The target is the inner spore coat protein from Priestia.

Target sequence: MKPFAPLSYYWPSYYMPHPYTYRVPNLPEADIATFQQSLKVIPSTMQSATIFIQRANASPNLIKKIKAAAQESKMNEVKKLILSTGVKTKIDVFYTPDYIKITFIHPDNQFDCCHVSLNIKW

Starting binder sequence: SISFKVSFPVPFRFGNNETLTLSASGDGDEVARMLRKLKRRLERIAETGNFDDFDELIRAFESN

Folding the sequences together gives this model.
């Protein structure tokens, strides 16, 4: 089945075992420029997410250290541990007892879009 | 399990500009592989300016 257009500011979070897409119509002229700009910024955020995942796979204690810092409400230590993996982008972090969400943001990104986020159950 | 999400505008698919969200989940190796594939294909589209390659990216992503 072909996907429908996603709804960008009402996009629900889904945990899907397979790839999923969803689209919503938008304004014509501005989105061409925004799309071209997004192609300049998204690859670096994907690279940062990949670097983090590869480091976490190589060092199982990394996630444990991050969780321990989060349990002590040490957000600066959580961010320091994530950045220690060598990621080059800005990050935004949100966590609960059940998971951590890490958002990778290109430092030159002027738009409230075009980020890559990871949700990791812990 | 790990899931990822990325959103970006897509100007052409239905004659309207739209925002597309791609998301998937898997183990660390699967997600890393998907992210590397997406990164490489988006870089190619940015270099060529060929939006037909973008439609191929979407179809390949959904078929996995």

All structures and binding effects here are model predictions, and experiments might show something different.

## Candidate 1: S7T

Would S7T, in the binder's first strand, disrupt binding to the target?

Result: No, it is predicted to enhance binding greatly. Ser7 forms a backbone hydrogen bond with target Cys114. Thr7 keeps it and adds a side-chain hydrogen bond to the same residue's backbone, as the binder settles into a slightly different position. Threonine's branched side chain suits strands and may hold the hydroxyl in a better orientation. This candidate becomes the baseline, the best design so far, on which further replacements are made.

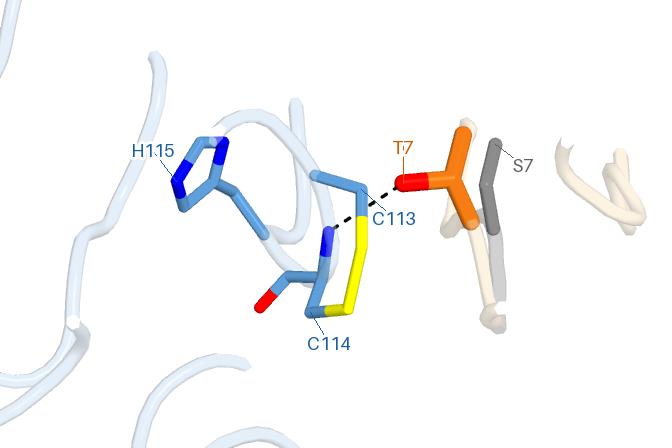
S7T is shown near target Cys113, Cys114 and His115, with the old side chain gray, the new one orange and target residues blue. Throughout, dashed lines are the polar contacts of just the one model drawn; a bond that most other predictions lack is treated as absent in the text.

## Candidate 2: K39Q and E43K

Do K39Q and E43K, in the binder's first helix, strengthen or weaken the complex?

Result: They are predicted to weaken it greatly. Gln39 lies against target Pro43, Met46 and Gln47, as Lys39 does, but Lys43 gives up the contact that Glu43 makes with target Pro43. The binder moves, separating its Ile2 from target Ile53 and breaking its Glu62 hydrogen bond to target Thr21. The charge changes may unsettle the helix, though either replacement could be responsible. Both are dropped.

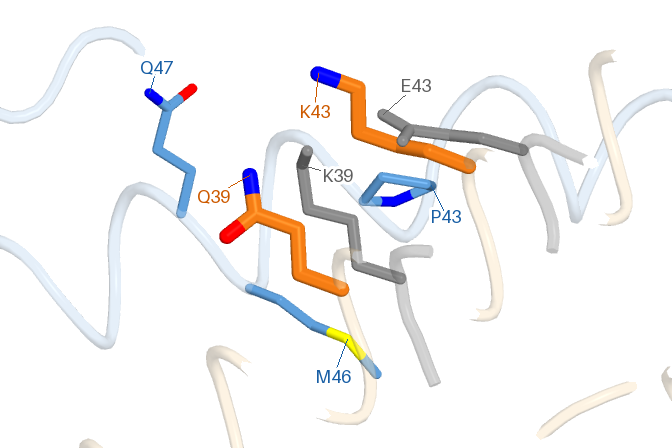
K39Q and E43K are shown with target Pro43, Met46 and Gln47.

## Candidate 3: K5W and T21H

How does a binder with K5W in the first strand and T21H in the second compare with the baseline?

Result: It probably underperforms the baseline in predicted binding. Trp5 retains the backbone hydrogen bond to target Ser117 and adds packing against Ser117 and Asn119. Binder Thr21 grazes target Tyr20, Thr21 and Tyr22, whereas His21 finds no lasting partner. The extra aromatic contact does not make the pair favorable, and the two effects cannot be separated. Neither replacement is kept.

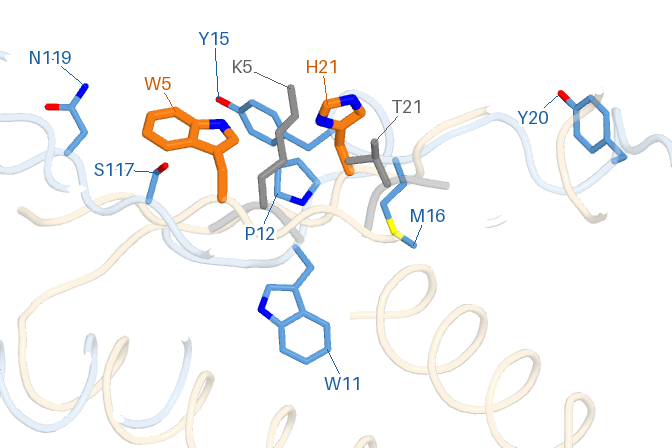
K5W and T21H are shown with target residues including Tyr20, Ser117 and Asn119.

## Candidate 4: K5E

If we make K5E alone, do we lose affinity?

Result: No, predicted affinity is about the same. Lys5 and Glu5 both hydrogen-bond to target Ser117 through the backbone. That bond needs no particular side chain, which may explain why reversing the charge matters so little. The baseline retains Lys5.

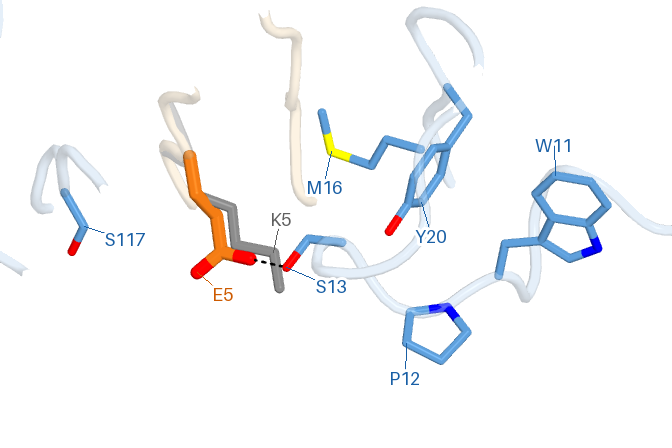
K5E is shown among target residues including Trp11, Tyr20 and Ser117.

## Candidate 5: F14N

How does F14N, in a binder loop, change affinity for the target?

Result: It probably lowers it, according to the model. Neither Phe14 nor Asn14 touches the target consistently, so direct contacts do not explain the loss. The binder repositions, bringing its Leu20 and Ile58 against target Trp11 while its Glu62 loses the hydrogen bond to target Thr21. The aromatic ring may help shape the binder itself. Phe14 stays.

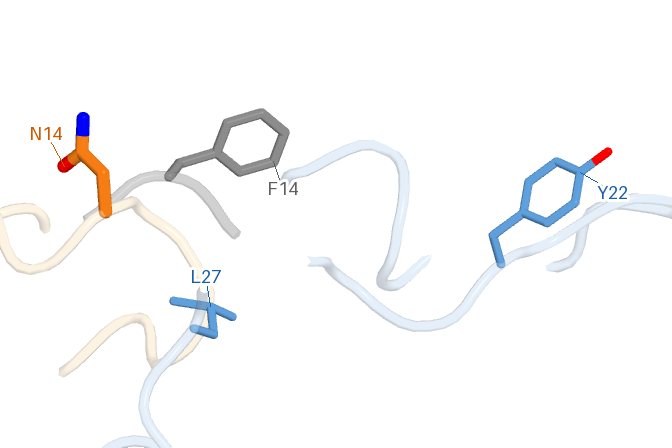
F14N is shown with target Tyr22 and Leu27.

## Candidate 6: E62K

Would E62K, in the binder's second helix, disrupt binding?

Result: Yes, binding is predicted to suffer. Glu62 rests against target Thr21, hydrogen-bonds to it and forms a salt bridge with target Arg23. Lys62 makes none of these contacts and lies against target Tyr9 instead. A positive charge cannot pair with arginine, which is a plausible cause. Binder Leu20 and Ile58 again reach target Trp11 in the adjusted complex, apparently without compensating. Glu62 stays.

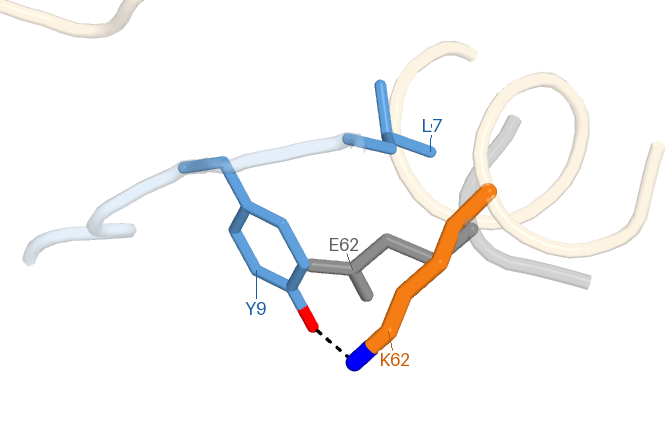
E62K is shown near target Leu7 and Tyr9, with the old binder superimposed on the new pose.

## Candidate 7: V6I and L22G

Do V6I in the first strand and L22G in the second strengthen or weaken the complex?

Result: The model predicts a much weaker complex. Ile6 meets target Met46 and Val116 just as Val6 does, while Gly22 loses the contact between Leu22 and target Thr21. As the binder moves, it gains some contacts, including a backbone bond from its Thr7 to target His115. However, its Phe51 leaves target Gln36, and its Glu62 no longer bonds to target Thr21. Glycine removes a hydrophobic side chain and tends to destabilize strands, making it the likelier cause, though the pair cannot prove this. Both are discarded.

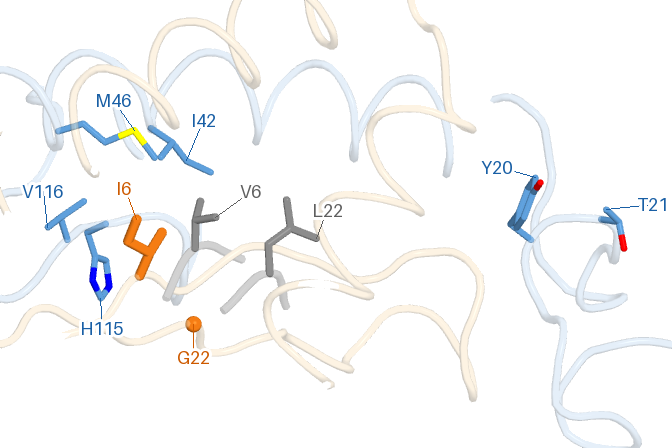
V6I and L22G are shown with target residues including Thr21, Met46 and Val116.

## Candidate 8: S1G and T19I

How does a binder with S1G at its N-terminus and T19I in the second strand compare with the baseline?

Result: It probably outperforms the baseline in predicted binding. Gly1 loses the backbone hydrogen bond between Ser1 and target Lys121 and only brushes that region. Thr19 merely grazes target Tyr22, but Ile19 sits against target Asn26 and Cys113 and forms a backbone hydrogen bond with target Val24. Isoleucine's larger nonpolar surface could explain the gain, although neither replacement is tested alone. Both enter the baseline.

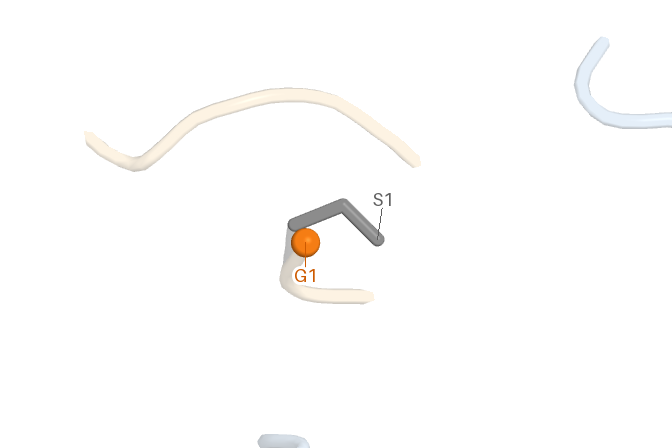
The S1G replacement is shown, with no target residue close enough to be drawn.

## Candidate 9: G1F

If we make G1F at the same terminus, do we lose affinity?

Result: Yes, predicted affinity falls sharply. Gly1 lightly touches target Asn119, Ile120 and Lys121, while Phe1 restores the backbone hydrogen bond to Lys121. The contacts therefore do not account for the decline. A bulky hydrophobic ring may be poorly accommodated at this end of the chain. Gly1 stays.

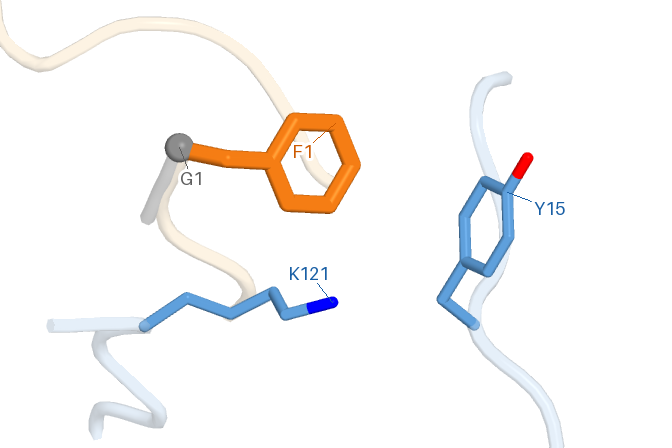
G1F is shown with target Tyr15 and Lys121.

## Candidate 10: L20Q

How does L20Q, in the second strand, change affinity?

Result: It probably lowers the modelled affinity. Leu20 leans against target Arg23, whereas Gln20 has no persistent target contact and the binder's placement changes. Leucine may suit the nonpolar stretch of the arginine side chain better than a polar amide does. Leu20 stays.

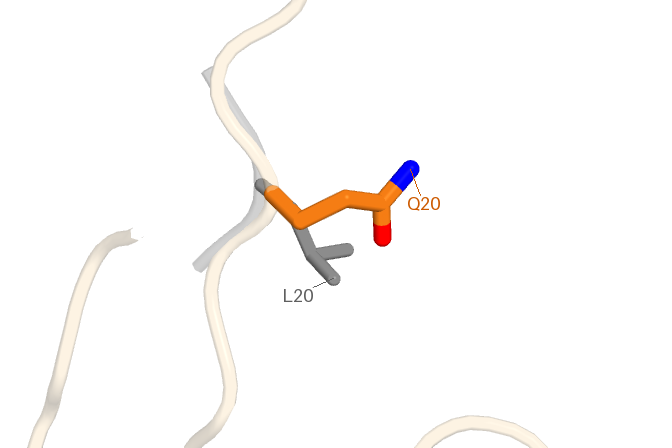
L20Q is shown with the old binder superimposed on the new pose and no target residue near enough to draw.

## Candidate 11: L38M

Would L38M, in the first helix, disrupt binding?

Result: Yes, the model predicts poorer binding. Leu38 and Met38 both contact target Met46, though the binder sits a little differently. With the same partner retained, the cause is unclear. Leucine's compact, branched shape may fit better than a flexible methionine. The replacement is dropped.

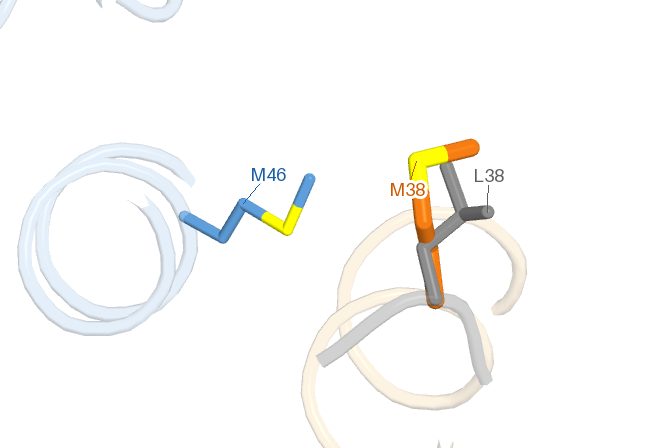
L38M is shown beside target Met46.

## Candidate 12: A46V

Does A46V, in the first helix, strengthen or weaken the complex?

Result: It is predicted to do neither. Binder Ala46 touches target Leu39, and Val46 reaches both Leu39 and Lys40, with some movement of the binder. There seems to be room for a larger side chain, but valine's lower preference for helices may offset the added contact. The baseline keeps Ala46.

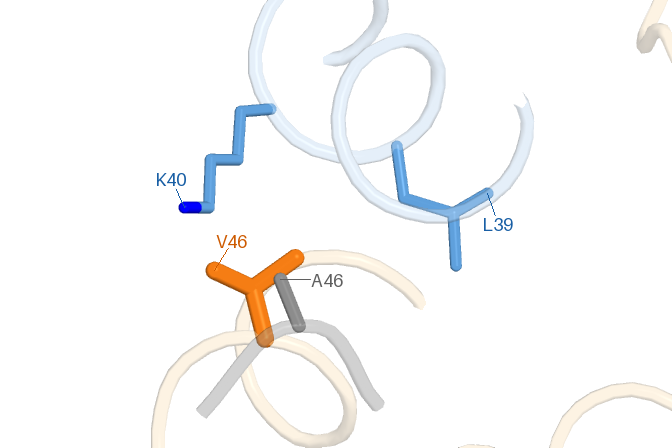
A46V is shown with target Leu39 and Lys40.

## Candidate 13: L38F

How does a binder with L38F compare with the baseline?

Result: It probably underperforms the baseline in modelled binding. Phe38 retains leucine's contact with target Met46, while a change in placement brings binder Met34 against target Phe4. Both methionine and phenylalanine fare worse here, suggesting that shape matters as well as hydrophobicity. Leu38 stays.

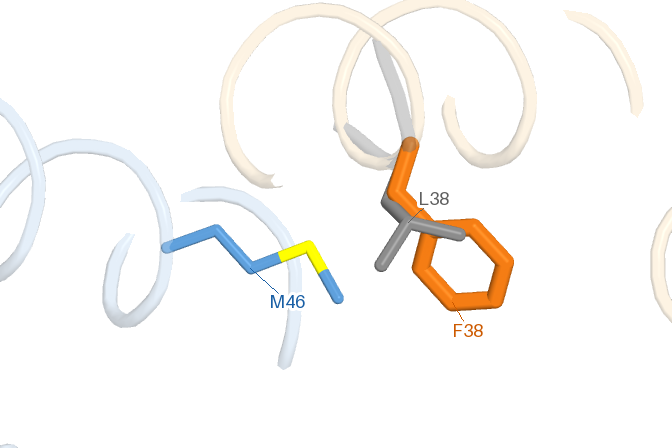
L38F is shown beside target Met46, with the old binder superimposed on the new pose.

## Candidate 14: L22N

If we make L22N in the second strand, do we lose affinity?

Result: Yes, the predicted loss is large. Asn22 fails to maintain the contact that Leu22 makes with target Thr21. The binder readjusts, and its Leu42 gains contact with target Ile42. Like glycine, asparagine offers little nonpolar surface and is a poor strand former. This single replacement supports the inference that losing Leu22 also hurts candidate 7. Leu22 stays.

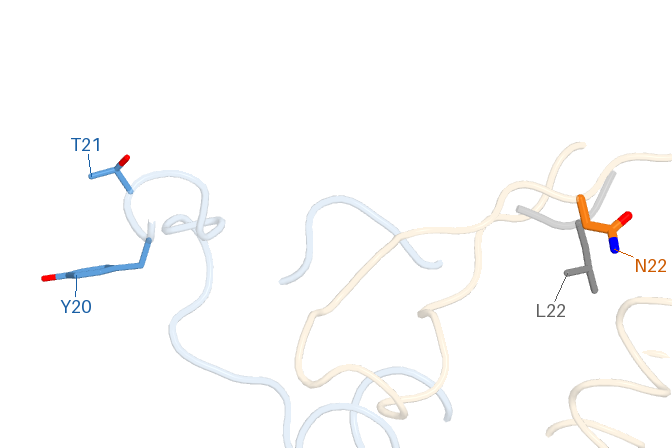
L22N is shown with target Tyr20 and Thr21.

## Candidate 15: P9N

How does P9N, in the first strand, change affinity?

Result: It probably raises it, according to the prediction. Pro9 contacts target Thr34, Ser38, Cys113 and Cys114, and Asn9 keeps only Cys113. Elsewhere, binder Gly49 gains a backbone hydrogen bond to target Gln36, and binder Phe54 meets target Leu39. Removing proline's rigid ring may let the binder settle better against the target helix, despite fewer contacts at position 9. Asn9 joins the baseline.

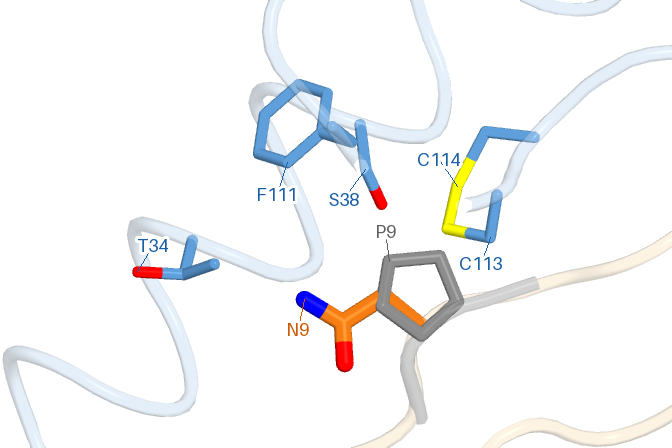
P9N is shown with target Thr34, Ser38, Phe111, Cys113 and Cys114, with the old binder superimposed on the new pose.

## Candidate 16: S3H

Would S3H, early in the first strand, disrupt binding?

Result: Yes, binding is predicted to be severely disrupted. Ser3 forms a backbone hydrogen bond with target Asn119. His3 loses it and only skims target Asn119, Ile120 and Lys121, and the binder adopts a different binding arrangement. The larger ring may interfere with pairing between the two strands. Ser3 stays.

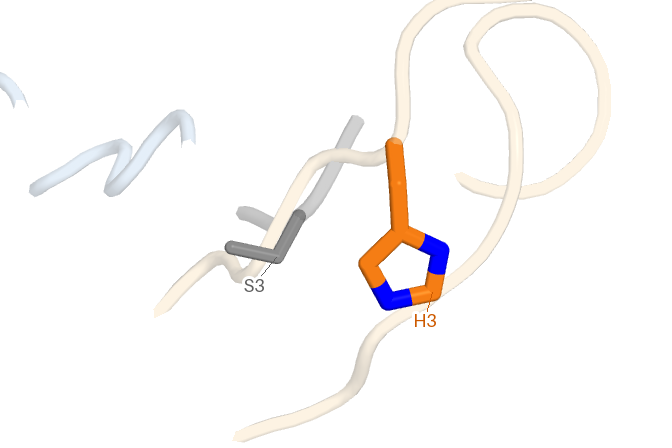
S3H is shown with the old binder superimposed on the new pose and no target residue within drawing range.

## Candidate 17: R13E

Does R13E, in the first strand, strengthen or weaken the complex?

Result: It is predicted to weaken it. Neither Arg13 nor Glu13 has a stable target partner, so any effect of the charge reversal is probably indirect. The binder moves, its Thr7 gaining a hydrogen bond to the backbone of target His115 and its Ile2 losing touch with target Ile53. Arg13 stays.

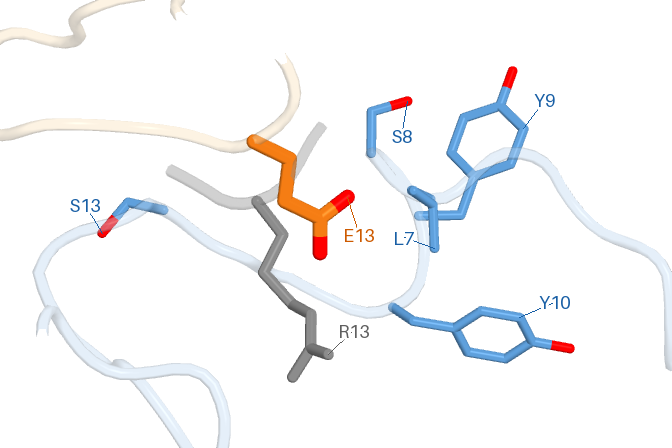
R13E is shown with target Leu7, Ser8, Tyr9, Tyr10 and Ser13.

## Candidate 18: K5E and G49M

How does a binder with K5E and the loop replacement G49M compare with the baseline?

Result: It probably matches the baseline in predicted binding. Glu5 again preserves the backbone bond to target Ser117. Met49 exchanges glycine's backbone hydrogen bond to target Gln36 for packing against Phe35 and Gln36. With a small repositioning, binder Thr7 also bonds to the backbone of target His115. These gains and losses may roughly cancel. Neither replacement is adopted.

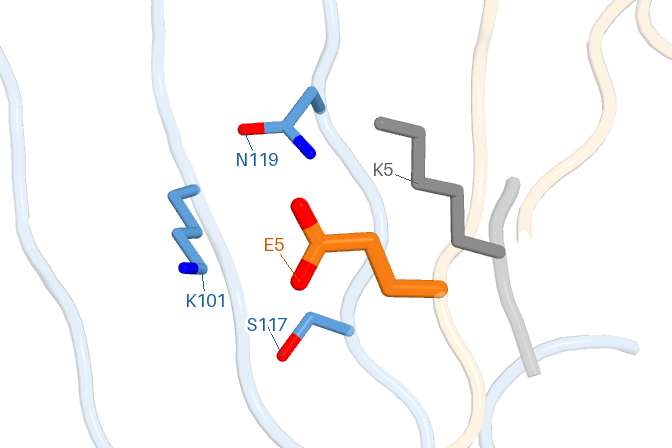
K5E is shown with target Lys101, Ser117 and Asn119.

## The final design

The best design overall is candidate 15, which carries S1G, S7T, P9N and T19I. It is predicted to bind far better than the starting binder, and its interface is modelled with confidence.

Final binder sequence: GISFKVTFNVPFRFGNNEILTLSASGDGDEVARMLRKLKRRLERIAETGNFDDFDELIRAFESN

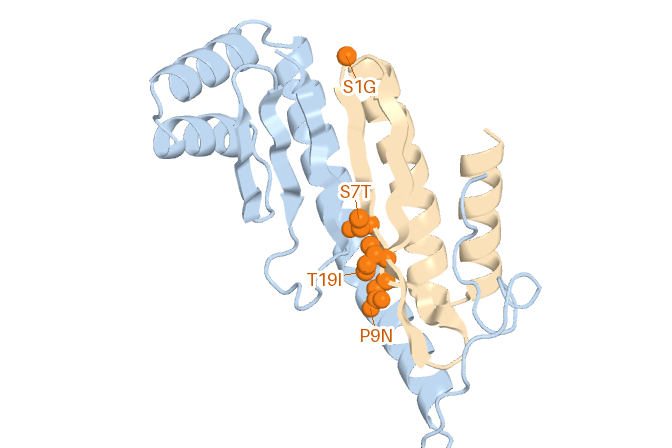
The final complex is shown with the target pale blue, the binder pale orange and side chains that differ from the start as orange spheres.

## What this target wants

The predictions favor a binder strand that pairs with the target's strand, with Ser3, Lys5 and Thr7 making backbone bonds to target Asn119, Ser117, Cys114 and His115. They prefer serine to histidine at position 3, accept either charge at 5 and strongly favor threonine over serine at 7. Asparagine is preferred to proline at 9, and Ile19, favored together with Gly1, joins it against target Cys113.

The modelled interface also covers a largely nonpolar helical surface. Binder Val6, Leu38 and Leu42 meet target Met46, Ile2 and Val31 meet target Ile53, and Phe8, Phe51 and Phe54 lie over the patch formed by target Phe35, Leu39 and Ile42. Most of these positions are not varied, but at 38 the predictions prefer leucine to methionine or phenylalanine.

The predictions also favor keeping leucine at binder positions 20 and 22, along with Arg13, Phe14 and Glu62, although none has a steady target contact in the final model. They argue against phenylalanine at position 1, polar amides at 20 and 22, charge reversals at 13 and 62, and the K39Q and E43K pair. Extra contacts alone do not reliably improve predicted binding to this target.